The nanobody studied here covers a patch of β-strands and loops, edged by short helices, on a cyanobacterial (Cyanophyceae) NADH:ubiquinone oxidoreductase intermediate-associated protein 30 domain-containing protein. All structures and effects below are a model's predictions, plausible but not measured.

Target: MIKKLVVAGIFLTLINSTEASAENSNFEDPKQALLTIEAPWVVKTDKTERPSVGSSEATFLEAGNTLQFQGELAAISGNEGLVGFAFIETPVFLDLTRYKYIEFYAKSQDPKVVYTLKIKDDQEEQSTGILTFEQEFVVGTEWTRVKLPVSHFQPKIRGKLANTFELHLSQVRSLSFQINRSNQEVGSPIPLEFALDISSKVYLTNQD

Starting nanobody: EVQLVESGGGLVQAGGSLRLSCVASGIDGGFIFMAWYRQPPGNERDWVATIWDTNIEYADSVKGRFTVSRDNAKNTLYLQMNSLEPEDTATYYCWDHGSRIWGQGTLVTVSS

Computed backbone of the complex, before any changes:
């Protein structure tokens, strides 16, 4: 019998970091549930993930009800797709099959900056963590409701569309808020400053 | 294949108005993520506004004067430009984020 094991090596800590779970909807409105996040958010950049070539910097602070994610992405020139990124990530153990939307509030220092909600499912073990499911969003400088259809997650491998893969909605294993230089207007040779505030409460909903 | 065609540019007096159109073809009919940019003569391309789904964000320099709207039946993005100033003189481009395709642009000249 195969045990419930996360991807060996890099994600073994998902088992050990206590299971993050969606809130039990049996005691709340079945059209809405608060996503329970018990594990800490970890900030990562191309510097932490690819230290030989990465130089982006980011900080993260959870202040009251706000996740404060900010930094500076290095300019990309000749290293497109390998550098120019930062994200905050938390392990989850989440079943999205009963919900149509993921909702949260956010505000941005710069309303032209594009951010990504990124998830991984149980397929990350086979893909060595490079298969992701992504949706992009923008927000203004005031708190903005972000409502993302669960059906719109696009499979990506190394930033490229990977349409042969489908999201396993019942087996979601990580949740990330990400920024990439490659998802912005192309051709900027200068570093990109960013600041994104995200409500610490993330909801799963069915309200159209 | 995605194609974007801008139109509606021209010469206008300061204080005047213009409405630009960006007709899109080949765009996925699900989610709309598009933007207006402009390039003043001899300068870099500047962001003007972004629409994603029903949310619209504007650059500070145009907020209150420019309005983005969309006709879903015609797959057309509009930029209504009011209270035009000479510094609004630029070639205006629409951008589709999903396909990462630019239109060819439409020139707006605002005379003082």
């Amino acid at each position: 019998m195969i045990k419930k094991l996360v991807v060996a090596g890099i994600f073994l800590t998902l088992i050990n970091s206590t299971e993050a779970s969606a809130e039990n909807s049996n005691f709340e409105d079945p059209k809405q549930a608060l996503l329970t996040i018990e594990a800490p958010w970890v900030v990562k950049t191309d510097k932490t993930e690819r230290p030989s070539v990465g130089s982006s910097e980011a900080t993260f602070l959870e202040a009251g009800n706000t996740l404060q994610f900010q930094g500076e992405l290095a300019a990309i020139s000749g290293n497109e797709g390998l550098v120019g990124f930062a994200f905050i990530e938390t392990p989850v153990f989440l079943d999205l099959t009963r919900y149509k939307y993921i909702e949260f509030y956010a505000k941005s220092q710069d309303p032209k900056v594009v951010y990504t909600l990124k998830i991984k499912d149980d397929q990350e073990e086979q893909s060595t963590g490079i298969l992701t499911f992504e949706q992009e969003f923008v927000v203004g400088t005031e708190w903005t409701r972000v409502k993302l259809p669960v059906s719109h997650f696009q499979p990506k491998i190394r930033g490229k569309l990977a349409n042969t893969f489908e999201l396993h909605l019942s087996q979601v294993r990580s949740l990330s808020f990400q920024i990439n230089r490659s998802n912005q207007e192309v051709g900027s040779p200068i570093p990109l400053e960013f600041a994104l505030d995200i409500s610490s409460k993330v909801y799963l909903t069915n309200q159209d | 294949e995605v194609q974007l065609v801008e139109s509606g540019g021209g010469l206008v007096q300061a204080g005047g108005s213009l409405r630009l159109s960006c007709v899109a073809s080949g765009i996925d009919g699900g989610f709309i993520f598009m933007a207006w940019y402009r390039q003043p003569p001899g300068n870099e391309r500047d962001w003007v506004a972004t629409i994603w789904d029903t949310n619209i964000e504007y650059a500070d320099s145009v907020k209150g004067r420019f309005t983005v709207s969309r006709d879903n039946a015609k797959n057309t993005l509009y930029l209504q430009m009011n209270s035009l100033e000479p510094e609004d003189t630029a070639t205006y481009y629409c951008w589709d984020h999903g396909s990462r395709i630019w239109g060819q642009g439409t020139l707006v000249t605002v005379s003082s």

Numbering runs sequentially along each chain rather than following an antibody scheme, and residues are the nanobody's unless marked as the target's. Each variant is compared with the parent sequence, the best design up to that point.

## Variant 1: p.Thr50Val

In CDR2, p.Thr50Val is predicted to diminish binding greatly. Thr50 rests against target Val138, whereas the variant cannot be placed reliably on the target. Valine is similar in size, so the missing hydroxyl may matter, although the contacts do not show why.

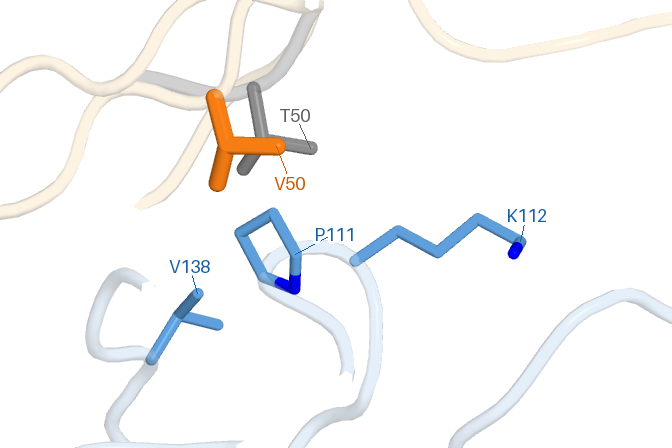
p.Thr50Val near target Pro111, Lys112 and Val138, with old side chains gray, new ones orange and target residues blue. The close-ups each come from a single predicted structure, whose polar contacts are dashed; the text goes by what most predictions agree on, which may be fewer bonds.

## Variant 2: p.Glu57Arg, p.Tyr58Val, p.Arg100Leu

Combining p.Glu57Arg and p.Tyr58Val in CDR2 with p.Arg100Leu in CDR3 brings a large predicted loss, with no dependable binding position. In the parent, Glu57 touches target Pro111, Val139 and Gly140, hydrogen-bonding to the glycine's backbone, and Tyr58 grazes target Pro111. Arg100 forms a salt bridge with target Glu136, which leucine cannot do. Any of these changes could be responsible.

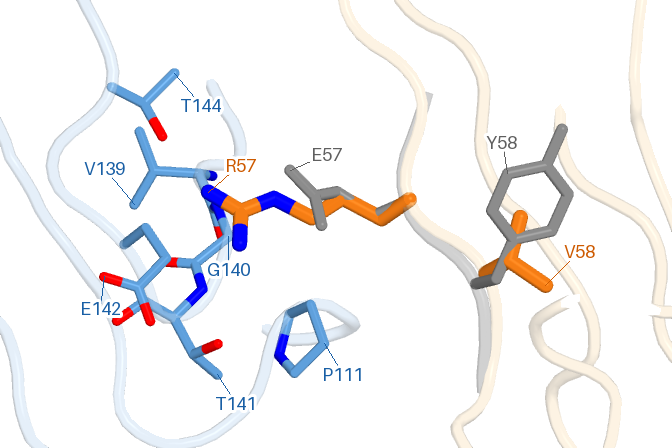
p.Glu57Arg and p.Tyr58Val, overlaid on the parent's pose, near target Pro111, Val139 and Gly140.

## Variant 3: p.Arg100Lys

The substitution p.Arg100Lys is predicted to be helpful. Lysine keeps the salt bridge with target Glu136 but gives up arginine's hydrogen bonds to target Asn183 and the backbone of target Ser182. The charge pair seems to be what counts, though the contacts leave the gain unexplained. Lys100 joins the parent sequence.

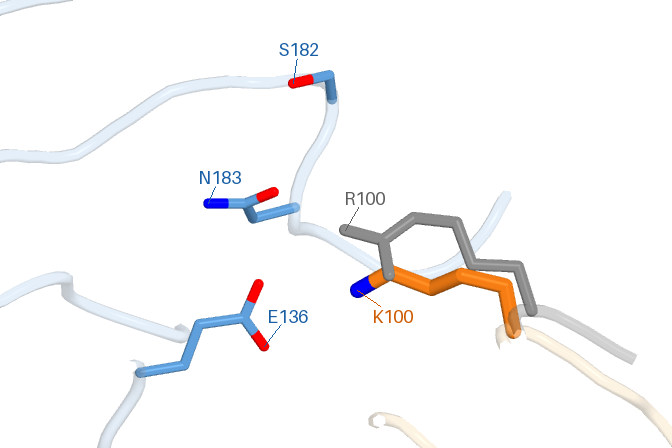
p.Arg100Lys beside target Glu136, Ser182 and Asn183.

## Variant 4: p.Glu57Arg, p.Lys100Ala

Together, p.Glu57Arg and p.Lys100Ala are predicted to be very harmful. The model finds no convincing complex. As in variant 2, position 57 reverses charge while position 100 loses the ability to pair with target Glu136, so the two effects remain entangled.

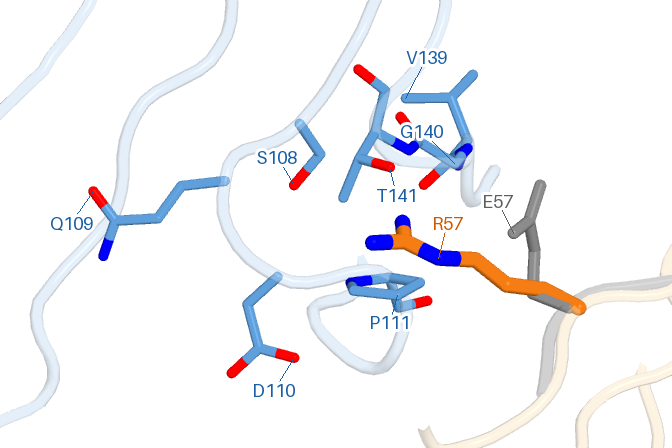
p.Glu57Arg, overlaid on the parent's pose, near target Pro111, Val139 and Gly140.

## Variant 5: p.Phe33Asn, p.Asn55Asp, p.His97Lys

With p.Phe33Asn in CDR1, p.Asn55Asp in CDR2 and p.His97Lys in CDR3, predicted binding falls sharply and the placement becomes uncertain. Phe33 lies against target Val114, Glu136 and Val138, while the other two residues only skim the surface. Losing a hydrophobic ring between the valines is a plausible cause, but the new charges may contribute.

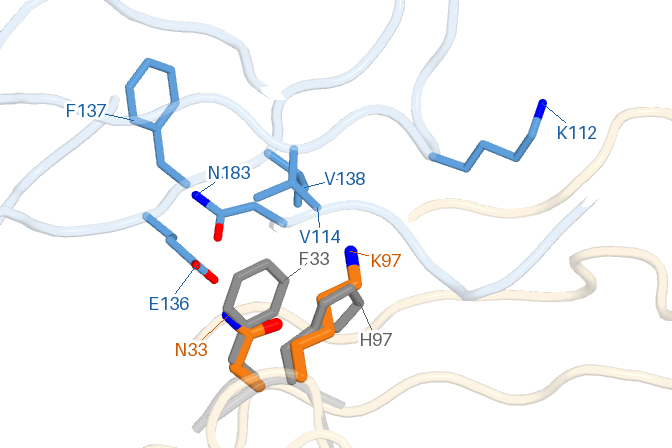
p.Phe33Asn and p.His97Lys, overlaid on the parent's pose, near target Val114, Glu136, Val138 and Asn183.

## Variant 6: p.His97Gln

Here, p.His97Gln gives a predicted loss. His97 lightly brushes target Val114, Glu136 and Asn183. The glutamine variant has no trustworthy docked structure, so its contacts cannot explain the result.

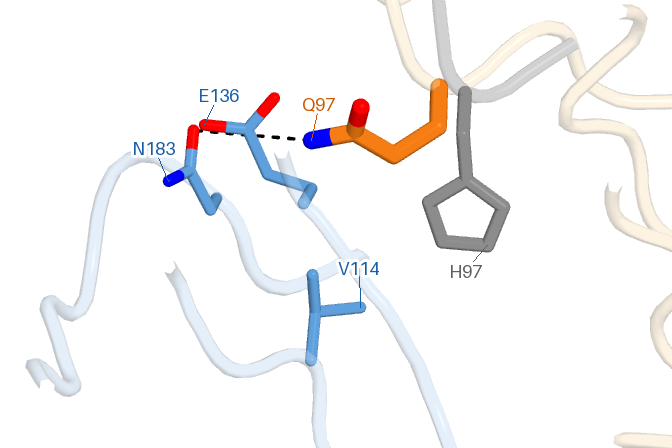
p.His97Gln near target Val114, Glu136 and Asn183.

## Variant 7: p.Glu57Phe

The substitution p.Glu57Phe is predicted to boost binding. The hydrogen bond to the backbone of target Gly140 disappears, but the ring still covers target Pro111, Val139 and Gly140 and also reaches target Val138. This largely nonpolar patch probably suits an aromatic ring better than a carboxylate, which is costly to strip of water. Phe57 is carried forward.

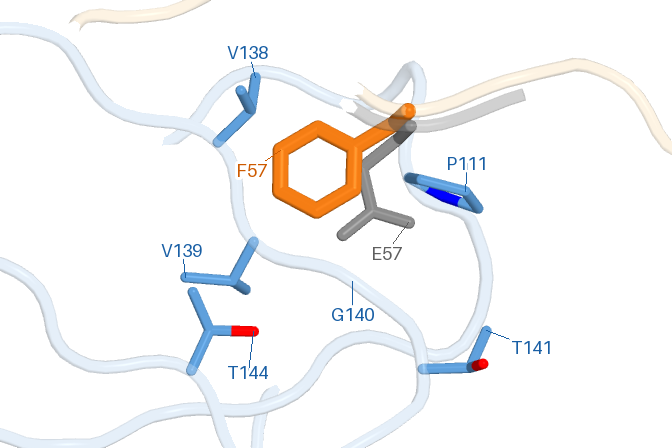
p.Glu57Phe with target Pro111, Val138, Val139 and Gly140.

## Variant 8: p.Thr54Glu

A predicted gain follows from p.Thr54Glu in CDR2. Neither residue makes lasting contact with the target, so the benefit has no direct explanation at the interface. Glu54 enters the parent sequence.

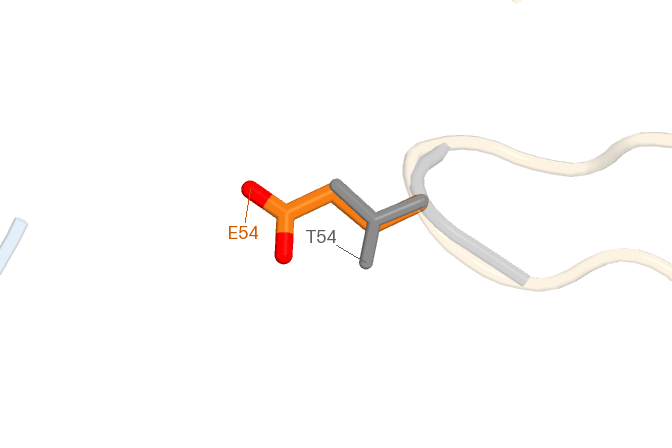
p.Thr54Glu, with no target residue close enough to be drawn.

## Variant 9: p.Asp53Tyr

In CDR2, p.Asp53Tyr is predicted to be harmless but no help. Aspartate makes no stable contact, whereas tyrosine reaches target Pro149 and His152 and hydrogen-bonds to the histidine. Extra contacts do not guarantee improvement, and the parent keeps Asp53.

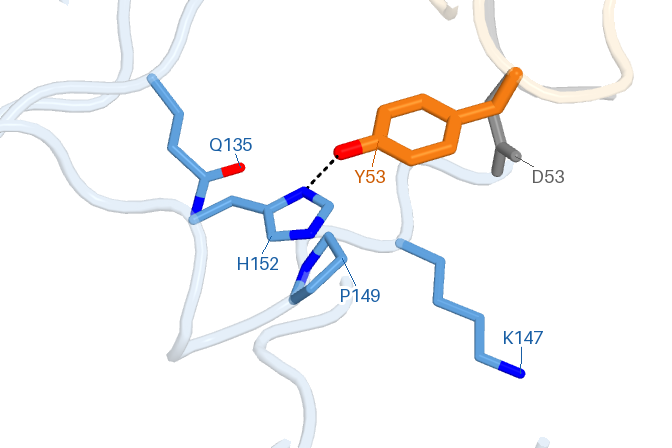
p.Asp53Tyr near target Pro149 and His152.

## Variant 10: p.His97Gln

In the current parent, p.His97Gln is predicted to be helpful. Where histidine only grazes target Val114 and Glu136, glutamine settles against both, and its amide side chain hydrogen-bonds to target Glu136 and the backbone of target Asn183. Phe33 also gains contact with target Phe137, and Lys100 with target Asn183.

Since variant 6, the parent has acquired Phe57 and Glu54, which may steady the complex enough for these bonds to form. A substitution's value can depend on its background. Gln97 is retained.

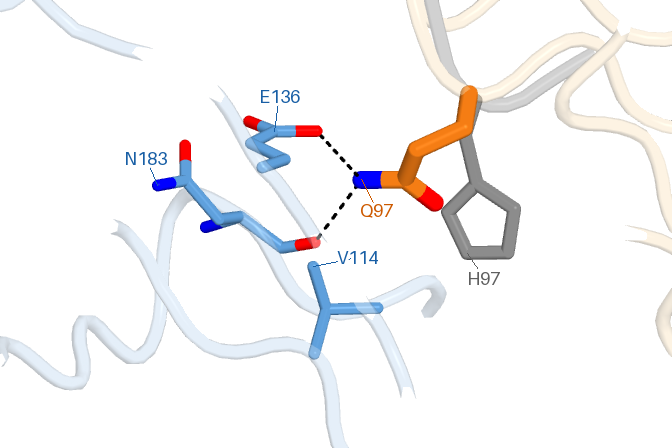
p.His97Gln beside target Val114, Glu136 and Asn183.

## Variant 11: p.Phe33Tyr

A large predicted loss accompanies p.Phe33Tyr. The ring stays on target Val114 and Val138 but leaves target Glu136 and Phe137. Phe31 also loses target His152, and a new salt bridge between Glu54 and target Arg145 does not compensate. The site may lack room for the added hydroxyl.

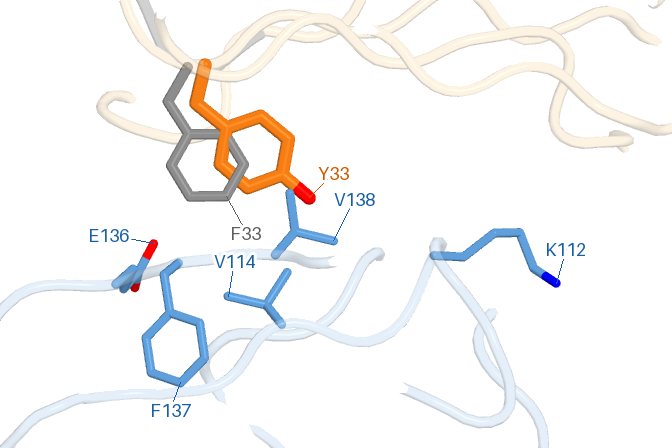
p.Phe33Tyr near target Val114, Glu136, Phe137 and Val138.

## Variant 12: p.Phe31Val, p.Trp52His

Pairing p.Phe31Val in CDR1 with p.Trp52His in CDR2 is predicted to boost binding. Position 31 lets go of target His152, and His52 keeps target Phe137 and Val138 while giving up tryptophan's reach to target Val146 and Leu148. Meanwhile, Glu54 forms a salt bridge with target Arg145, and Asn55 meets target Thr144 and hydrogen-bonds to the backbone of target Arg145. Smaller side chains may let CDR2 settle closer, though neither substitution can be credited alone. Both are adopted.

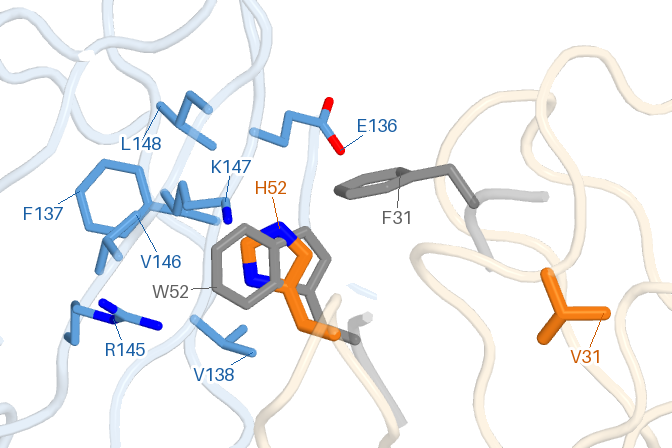
p.Trp52His and p.Phe31Val near target Phe137, Val138, Val146 and Leu148.

## Variant 13: p.Phe33Leu

Predicted binding is essentially unchanged by p.Phe33Leu. Leucine loses target Val114 but still touches target Glu136, Phe137 and Val138, suggesting that a compact hydrophobic side chain can stand in for the ring. The parent keeps Phe33.

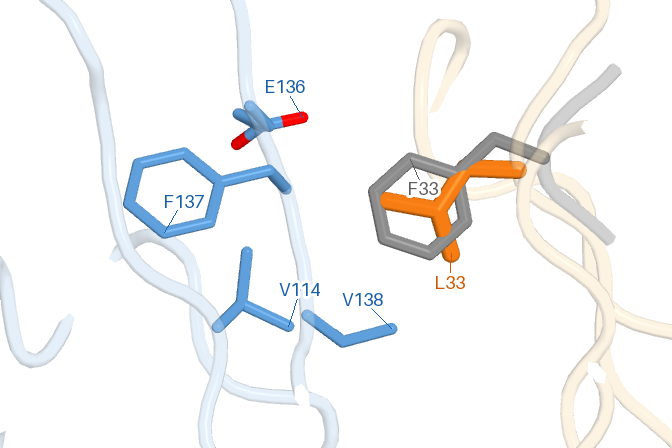
p.Phe33Leu near target Val114, Glu136, Phe137 and Val138.

## Variant 14: p.Phe33Ile, p.His52Tyr, p.Gln97Ile

The combination of p.Phe33Ile, p.His52Tyr and p.Gln97Ile is predicted to be harmful. Ile33 touches the same residues as leucine, and Tyr52 the same as histidine, but Ile97 retains only target Val114 and cannot make glutamine's hydrogen bonds. The Lys100 salt bridge and the Asn55 hydrogen bond also vanish, while Trp95 gains contact with target Gln184. The weakened polar network is a likely cause, though no substitution is isolated.

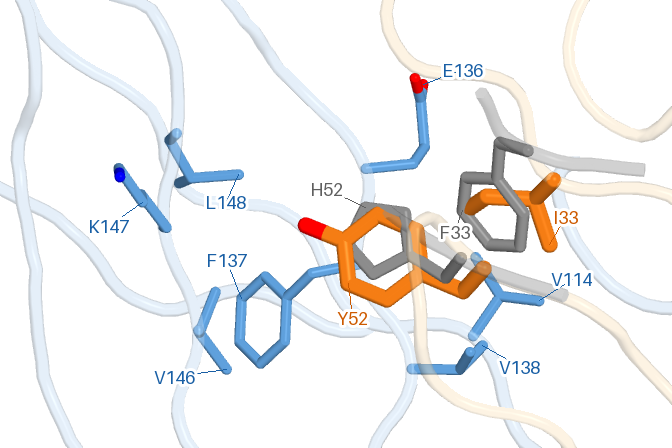
p.His52Tyr and p.Phe33Ile near target Val114, Glu136, Phe137 and Val138.

## Variant 15: p.Glu54Val

The substitution p.Glu54Val is predicted to be neutral. Valine drops the salt bridge with target Arg145 and makes no replacement contact. That charge pair appears dispensable, perhaps because water competes for it. Glu54 stays.

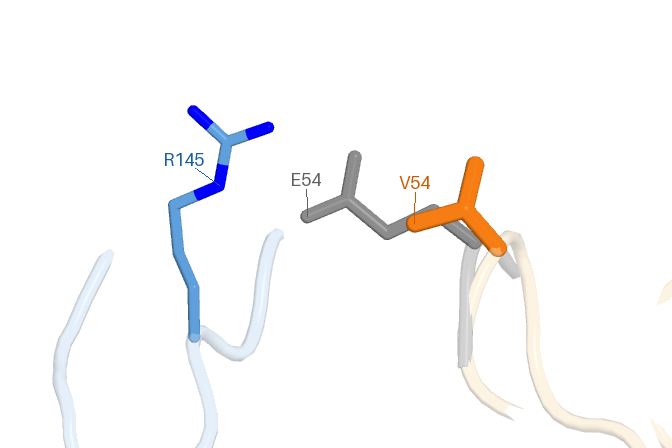
p.Glu54Val near target Arg145.

## Variant 16: p.Phe33Trp

Introducing p.Phe33Trp is predicted to diminish binding severely. Tryptophan touches the same residues as phenylalanine, but Gln97 loses its close fit against target Val114 and Glu136 and its hydrogen bond to target Asn183. A new hydrogen bond from framework Tyr37 to target Glu185 does not offset this. The larger ring probably crowds Gln97, which shares its patch.

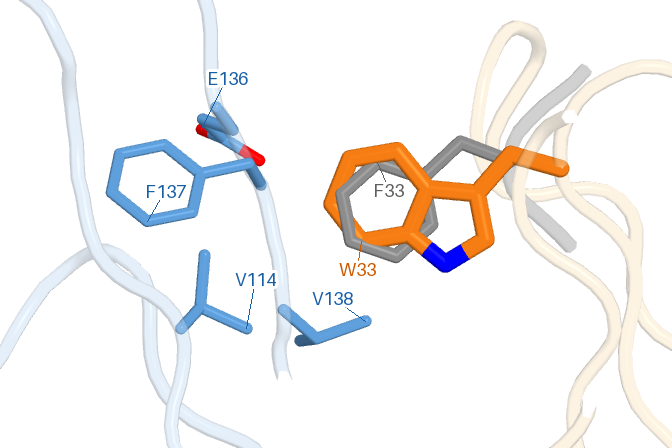
p.Phe33Trp near target Val114, Glu136, Phe137 and Val138.

## Variant 17: p.Phe33Leu, p.Asp53Tyr, p.Gly98Ile

Joining p.Phe33Leu and p.Asp53Tyr with p.Gly98Ile in CDR3 yields a predicted gain. Leu33 keeps only target Glu136 and Val138, while His52 gains a hydrogen bond to the backbone of target Glu136. Where Asp53 merely brushes target Lys147, Tyr53 lies along target Leu148, Pro149 and His152, hydrogen-bonding to the last. Ile98 adds faint contact with target Glu136 and Gln154.

Leu33 and Tyr53 were each neutral earlier, so the gain could come from Ile98, the combination or the changed background. All three are carried forward.

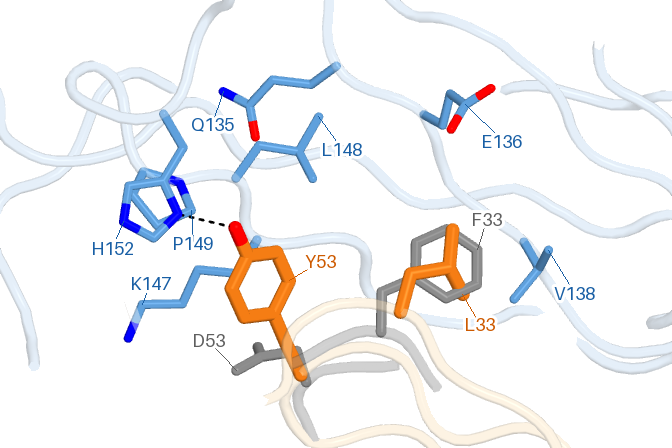
p.Phe33Leu and p.Asp53Tyr near target Glu136, Val138, Leu148, Pro149 and His152.

## Variant 18: p.Ile32Asn, p.Leu33Tyr, p.Phe57Tyr

Together, p.Ile32Asn in CDR1, p.Leu33Tyr and p.Phe57Tyr are predicted to be very harmful. Tyr57 preserves phenylalanine's contacts, but position 32 loses target His152, and Tyr33 abandons target Glu136 and Val138 to hydrogen-bond with that histidine. Tyr53 shifts from target Leu148 and His152 to target Tyr101 and Lys147, and Glu54 pairs with that lysine. Variant 11 makes Tyr33 a suspect in this rearrangement, without clearing the other substitutions.

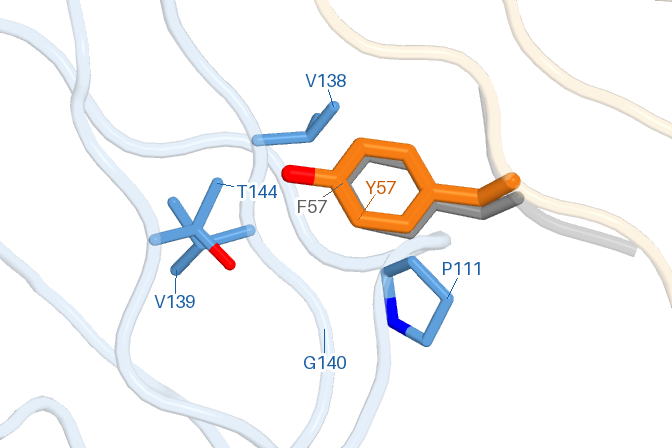
p.Phe57Tyr with target Pro111, Val138, Val139 and Gly140.

## What the predictions favor

Variant 17 is the best design overall, with a confidently modelled interface and a large predicted gain over the start. It carries p.Phe31Val, p.Phe33Leu, p.Trp52His, p.Asp53Tyr, p.Thr54Glu, p.Glu57Phe, p.His97Gln, p.Gly98Ile and p.Arg100Lys.

Final nanobody: EVQLVESGGGLVQAGGSLRLSCVASGIDGGVILMAWYRQPPGNERDWVATIHYENIFYADSVKGRFTVSRDNAKNTLYLQMNSLEPEDTATYYCWDQISKIWGQGTLVTVSS

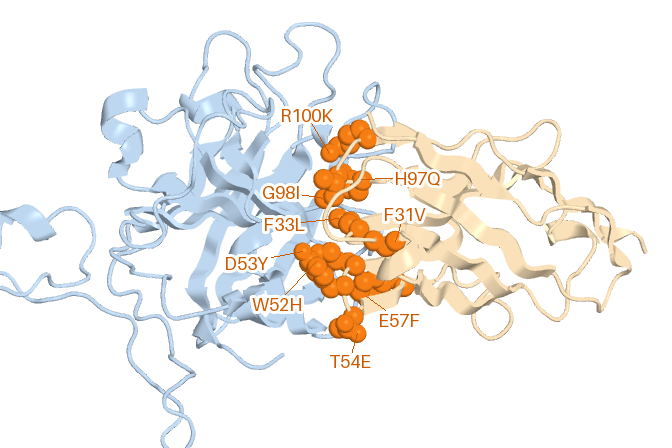
The final complex, with the target pale blue, the nanobody pale orange and side chains that differ from the start as orange spheres.

The predictions favor hydrophobic cover around target Val138: phenylalanine at position 57, and leucine or phenylalanine at 33. Beside it, they favor polar partners for target Glu136, with lysine at 100 supplying charge and glutamine at 97, in a suitable background, supplying hydrogen bonds.

His52 and Asn55 bond to the target's strand backbones, while Ile32 and Tyr53 meet target His152, though their individual contributions are less certain. Framework Trp47 covers target Pro111 and Lys112, and Tyr37 and Trp102 lie against target Glu185.

The predictions argue against tyrosine or tryptophan at 33 and valine at 50. They also disfavor pairing arginine at 57 with an uncharged residue at 100, and combinations that dismantle the polar contacts around target Glu136.